# Reshaping a minibinder for a diatom hydrolase-like protein

Our target was haloacid dehalogenase-like hydrolase domain-containing protein 2, from the diatom group Bacillariophycidae. The sequence used may represent a single domain of it.

Target sequence: MTSSSANILPKQGSTGIRAVLLDLSGTLHIGDKPIPGALAAVQQLQSHPNLQVRFLTNTSKSSSEELLNQLTSMGFSVEPEHLITSVLATRNYLQRNNLRPFCIMEDVRDFVGHVPLDPPHDCVVVGLAPSKLNYEHLNSAFRILRNDDHDTKKPSPLIAIHRANYLRDVDGELSLGPGPFVTALESTTNISAVVMGKPSRAFFESTAVDDIPLSETCMIGDDALQDIQGAIDAGMGAAILVQTGKYLAGDEGKLKEGSTRVCPSIVEATQIILEQCTRAAS

The site consisted mostly of loops, and against it stood a helical minibinder of 93 residues.

Starting binder: MSAVELGREVIAQIEAAIERGKRSPSVTPEDIREAESQLAFARTMLEQARKGEDPDDVKWFLYYVRVMARRALNGGKPTEDSLDDLAYLRASR

Computed backbone of the complex, before any changes:
Amino acid sequence: MTSSSANILPKQGSTGIRAVLLDLSGTLHIGDKPIPGALAAVQQLQSHPNLQVRFLTNTSKSSSEELLNQLTSMGFSVEPEHLITSVLATRNYLQRNNLRPFCIMEDVRDFVGHVPLDPPHDCVVVGLAPSKLNYEHLNSAFRILRNDDHDTKKPSPLIAIHRANYLRDVDGELSLGPGPFVTALESTTNISAVVMGKPSRAFFESTAVDDIPLSETCMIGDDALQDIQGAIDAGMGAAILVQTGKYLAGDEGKLKEGSTRVCPSIVEATQIILEQCTRAAS
Amino acid sequence: MSAVELGREVIAQIEAAIERGKRSPSVTPEDIREAESQLAFARTMLEQARKGEDPDDVKWFLYYVRVMARRALNGGKPTEDSLDDLAYLRASR
């Protein structure tokens, strides 16, 4: 085990961690199976009086209600307001900008009652939508993005809930993510997508907990670039890479020098955080 | 078969597969790194098994990492000796 390295590392530029962001798939669970020890680890973090915990995901296939039900069925205790998704970040963006999206999304329930979904559409939202990532829907999106309307012209933004190229599936195989389809739309329209998920700075900034600065926030995830480097680039004080999901041996070599750590699982990562919280409280 | 016995078996099988993969011209260094990551995950699962916590979940993940390691060393494709593991994982409760 890596116990010796877990006890010693100083934190660059941080006096203590007051918030922890937990990635879901690959960090807390795979499919519907919690990583062994994850339930207890999360409960320990949630029970700490000086620590705020939030749950993070780039998923665009499920509604937030469906995600909460999945987490609860596995035994995690998650308040709805503590779940931060790229879908909900997209909803907030649409609301702030008074946009009426054409949605290439498998599930739009998080938008219903919050943003107008009926035509005429003035932007395109793309998520992971196997039943809709086809010529018909992409062509409709293309036409909206070109904005060939003769009336007053507004930019027709292309919004990506996330743009991962690949996803690890429950059978162990890689499946296509939405990224290649976002790229196809960009290449035909010269529009750059606004990305509402990891690793975008805008997404990580949207995760801010109360008045806790990102410099006192730790990200725990399984993807070296999207979770760890994205969080550090956004100004988070620490990030911990777990070896249970998308991690490949040597991925830590892709990271810039800084306040990053590698742990076998969320169990070891939790102990690092709790040690820092105990030290700060004393 | 206990979770501890399964863990020892899975680790030995992945170790052997990695050594065979190192001698195969079709296995890349990246494939080896992926299999080594699954081996590390398997060792973490064996540690959990020795503590007696969540034995059914530990077994599920031991099957999962064995499939992943074998696939990494087989050009990204499932192996025939993983078919039972895959069926078990798909029927997960």

Keep two stretches of the target in mind. One ran from I30 to P36, mixing isoleucines and prolines with the charged D32 and K33. The other ran from Q243 to A249, with P264 nearby. The binder faced them mainly with its second and third helices.

Every structure and outcome here came from computer prediction and assessment of the interface, and none was measured. Each mutant was built from the best design so far, the incumbent, and compared with it.

## The central aromatics and the binder's far end

We began with F41M, in the binder's helix 2, where the phenylalanine rested against target I30 and T244. The mutation was computed to be unfavorable, and the starting design stayed. The mutant could not be placed reliably on the target, so there were no new contacts to inspect. Methionine is hydrophobic too, but its flexible chain may have been a poor substitute for a broad, rigid ring.

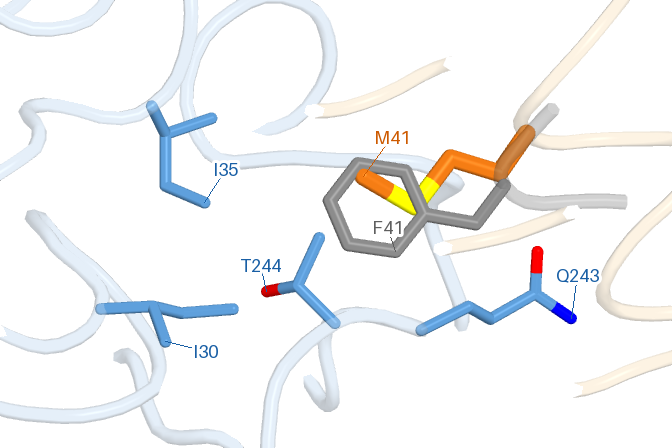
F41M is shown with the old side chain in gray, the new one in orange, and target I30, I35, Q243 and T244 in blue. These views use one predicted model apiece and draw its polar contacts as dashes; a bond that most other predictions lack is treated as absent in the text.

D84E lengthened an acidic side chain in helix 4 that had no consistent contact with the target. The modelled interface was essentially unchanged, and the mutation was dropped. Glutamate found no partner either, so the extra carbon presumably mattered little.

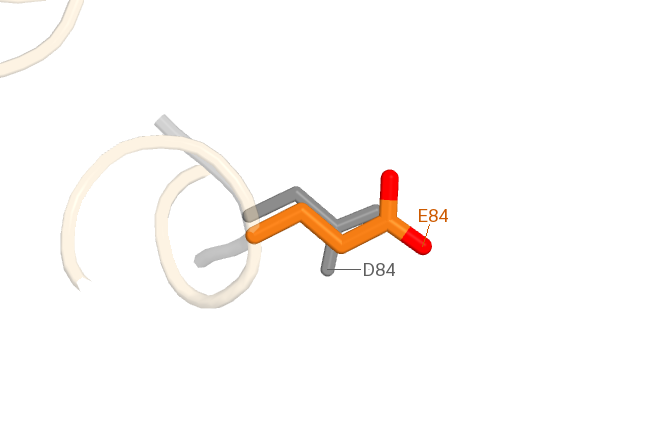
D84E is shown up close, with no target residue near enough to be drawn.

Two positions along, L86F replaced a leucine that likewise lacked a regular partner on the target. This brought neither a predicted gain nor a loss, and leucine stayed. The ring made no lasting contact, and although binder S37 now leaned on target L248, that did not translate into an advantage.

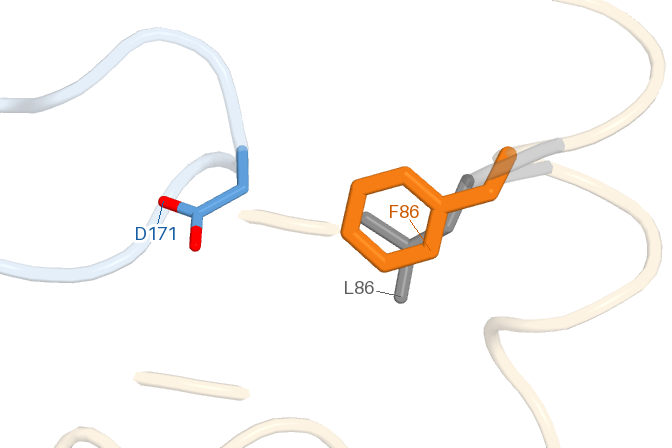
L86F appears with target D171.

Now consider F61L, in helix 3. This phenylalanine lay against target I30, K33, P34, I35 and P36. The mutant underperformed in silico and was set aside, with no dependable bound arrangement. A reasonable inference is that the smaller, branched leucine could not cover the loop as the ring had.

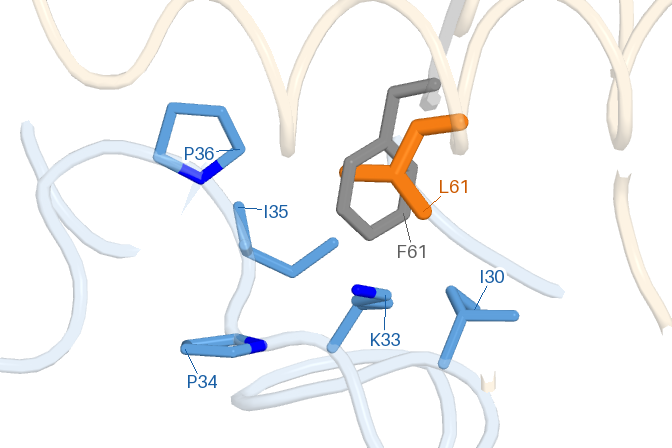
F61L is drawn beside target I30, K33, P34, I35 and P36.

## The C-terminal tip and helix 2

R93E reversed the charge of the binder's terminal side chain, an arginine with no settled target contact. The prediction came out about level, leaving the incumbent in place. You might have expected glutamate to pair with target K33, but it formed no persistent contact, perhaps because a chain end moves so freely.

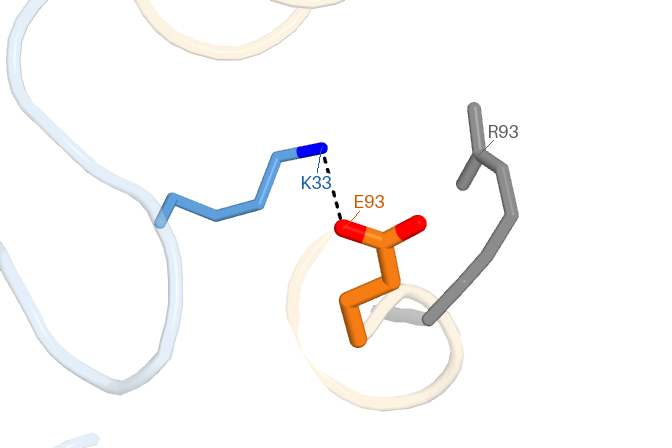
R93E is shown with target K33.

R93Y put an aromatic ring in place of that same unengaged arginine. The modelled interface neither improved nor deteriorated appreciably, so the mutation was not kept. Tyrosine did settle against target V170, but a contact this peripheral apparently added little.

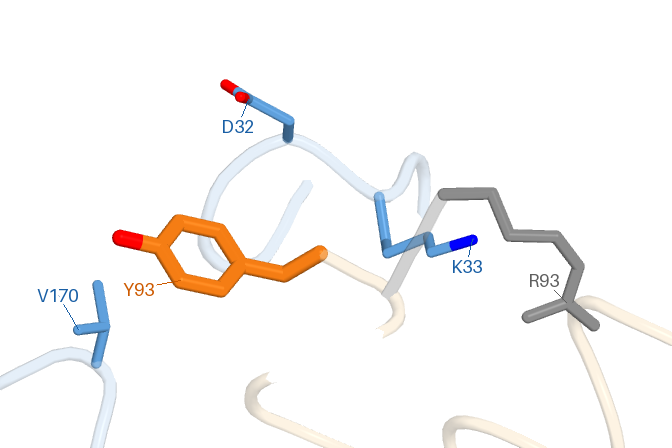
R93Y appears with target D32, K33 and V170, with the old binder laid onto the new pose.

Next door, at the end of helix 4, S92L replaced a serine that only grazed target K33. In silico it was a draw, and serine remained. Leucine merely brushed the same lysine, suggesting that its added hydrophobic surface found nowhere to bury itself.

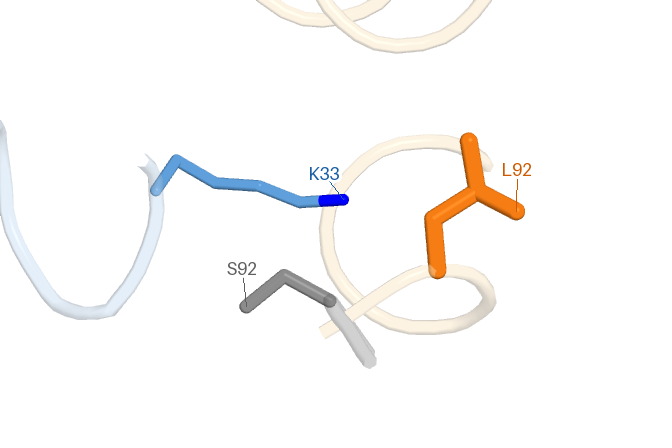
S92L is drawn next to target K33.

E36R+R93Q combined a charge reversal in helix 2 with a neutral amide at the tip. Neither original residue had engaged the target consistently. The pair was computed to be favorable and became the incumbent. Binder R36 lightly touched target A249, binder Q93 skimmed target I30 through K33, and binder S37 gained packing against target L248. The mutations may have suited the local charges or eased helix 2 into position, but such faint contacts did not establish a cause, and neither mutation could be credited alone.

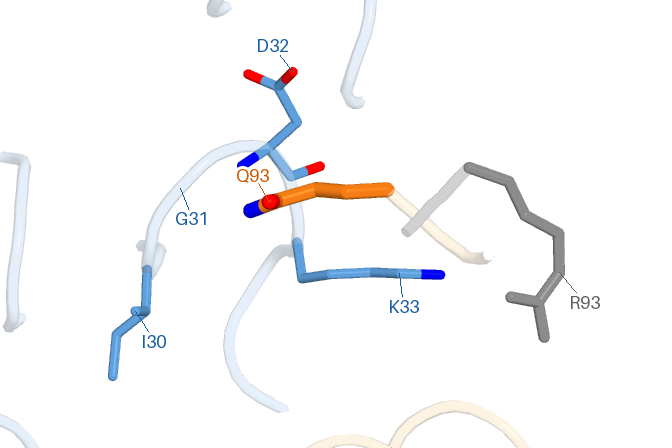
R93Q is shown with target I30, G31, D32 and K33.

From that incumbent came S37H+Q93E. In helix 2, S37 had hydrogen-bonded to the backbone of target Y247 and A249 and nestled against Y247 and L248, while Q93 had skimmed target I30 through K33. The predicted loss was large, and both mutations were discarded. No trustworthy placement of the binder emerged. Since glutamate at 93 had been tolerated earlier, suspicion fell on a histidine too bulky to sit so near the target backbone, though it was never tested alone.

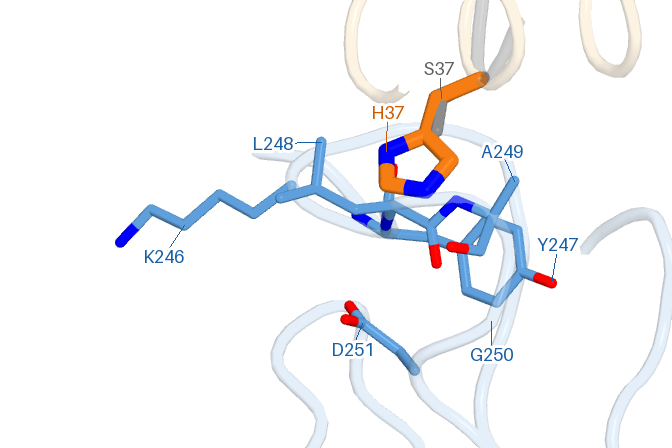
S37H is shown against target K246 through D251, with the mutant laid onto the earlier design's pose.

## The face formed by helices 2 and 3

E34Y+F61L altered both helices. Binder E34 had rested on target L248, and F61 had spanned target I30 and K33 through P36. The modelled interface deteriorated, and the incumbent held. Y34 still met L248, whereas L61 kept I30 and P36 but lost K33, P34 and I35. That reduced coverage fitted the earlier result for F61L alone, although the tyrosine may also have contributed.

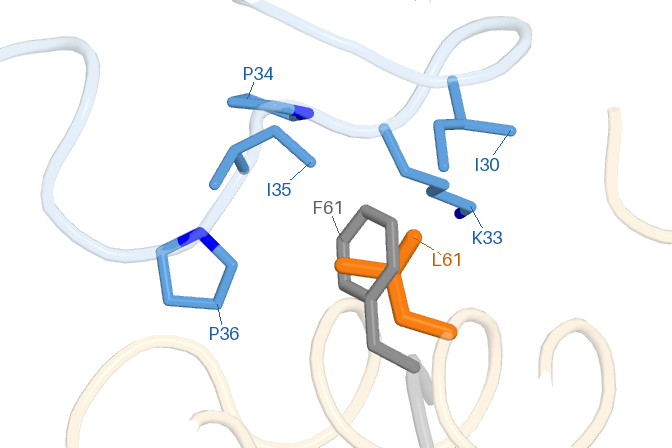
F61L appears with target I30 and K33 through P36.

A40L enlarged a helix 2 alanine that had made no sustained contact with the target. This mutant outperformed the incumbent in silico by a wide margin and replaced it. Yet the leucine only just reached target Q243 and Y247. It may have sheltered the edge of the interface or supported the neighboring binder F41, but the contacts alone did not explain so large an effect.

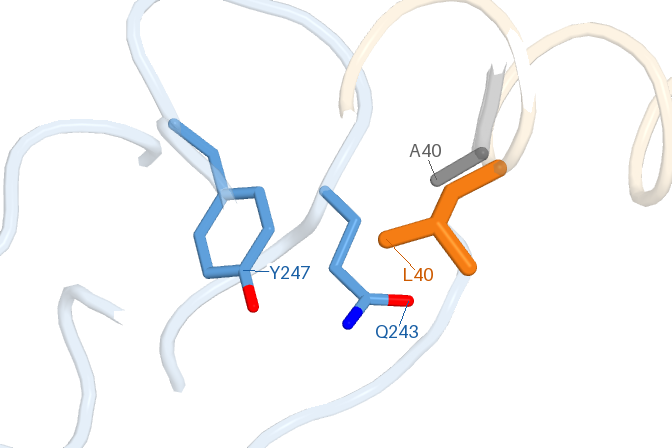
A40L is drawn with target Q243 and Y247.

With L40 in place, F41L+F61H exchanged both central phenylalanines. F41 had lain against target I30 and T244, and F61 against target I30 and K33 through P36. The combination was computed to be strongly unfavorable and went no further. L41 retained T244 but lost I30, while H61 lost P34 and kept its other partners. Less hydrophobic bulk at 41 and a more polar ring at 61 probably made a poorer match to this surface, though their shares could not be separated.

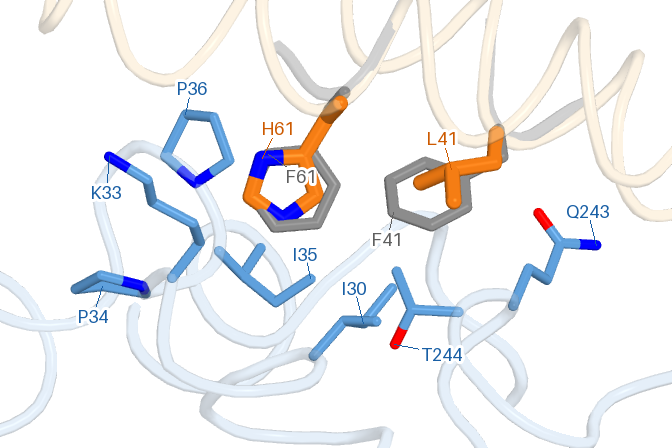
F41L+F61H is shown with target I30, K33 through P36, Q243 and T244.

S37G removed the helix 2 serine side chain, at a residue that hydrogen-bonded to the backbone of target Y247 and A249 and pressed against Y247 and L248. The result was a predicted gain, and this mutant became the incumbent. Glycine itself made only glancing contact with target Q243, Y247 and A249. Elsewhere, however, binder R33 gained a backbone-to-backbone hydrogen bond with target A249, and binder F41 reached target I35. Removing the side chain plausibly let the helix sit closer, which would also fit the poor showing of the mutant carrying histidine here.

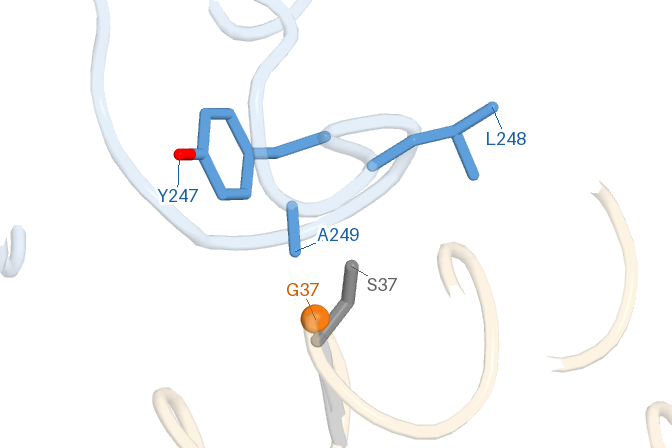
S37G appears beside target Y247, L248 and A249.

F61E put a carboxylate in helix 3 where the ring had covered target I30 and K33 through P36. The modelled interface deteriorated sharply, so phenylalanine stayed. The prediction offered no credible bound position. Any attraction to target K33 was probably outweighed by losing the ring and pushing a charge against isoleucines and prolines.

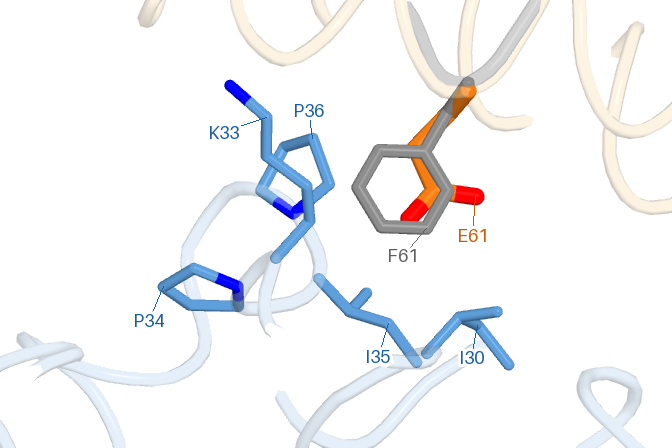
F61E is shown with target I30 and K33 through P36, with the mutant laid onto the earlier design's pose.

## The interface as a whole

The best design carried E36R+S37G+A40L+R93Q. It far outperformed the starting binder in silico, and its interface was predicted with confidence.

Final binder: MSAVELGREVIAQIEAAIERGKRSPSVTPEDIREARGQLLFARTMLEQARKGEDPDDVKWFLYYVRVMARRALNGGKPTEDSLDDLAYLRASQ

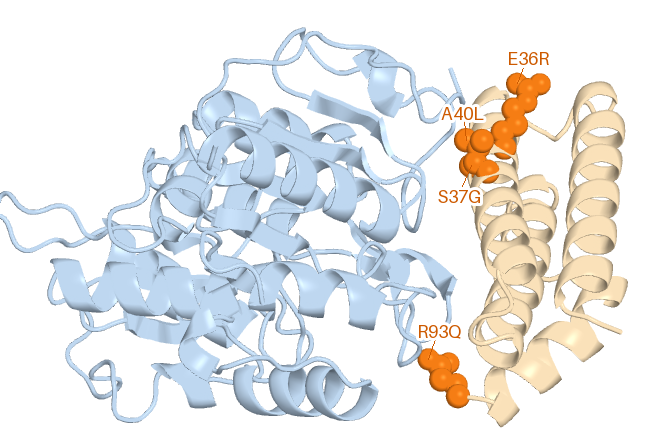
The whole final complex is shown with the target in pale blue, the binder in pale orange, and side chains that differ from the start as orange spheres.

So what did this target want? The predictions favored phenylalanine at two binder positions: F61 across target I30 and K33 through P36, and F41 against target I35 and T244. Around them, binder M45 and V58 met target P36, binder W60 and Y64 met target K33 and I30 respectively, and binder T44 met target P264. Binder R33 hydrogen-bonded to target A249 and formed a salt bridge with D251, although it lay near the like-charged K254. These supporting residues were never varied, so their preferences remained untested.

Along helix 2, the predictions favored glycine at 37, where the target loop came close, and leucine at 40. R36 and Q93 were favored as a pair, while single mutations at 84, 86, 92 and 93 made little difference. The changes to avoid, on this computed evidence, were swapping either central phenylalanine for a smaller or more flexible side chain, putting a negative charge at 61, and probably adding bulk at 37.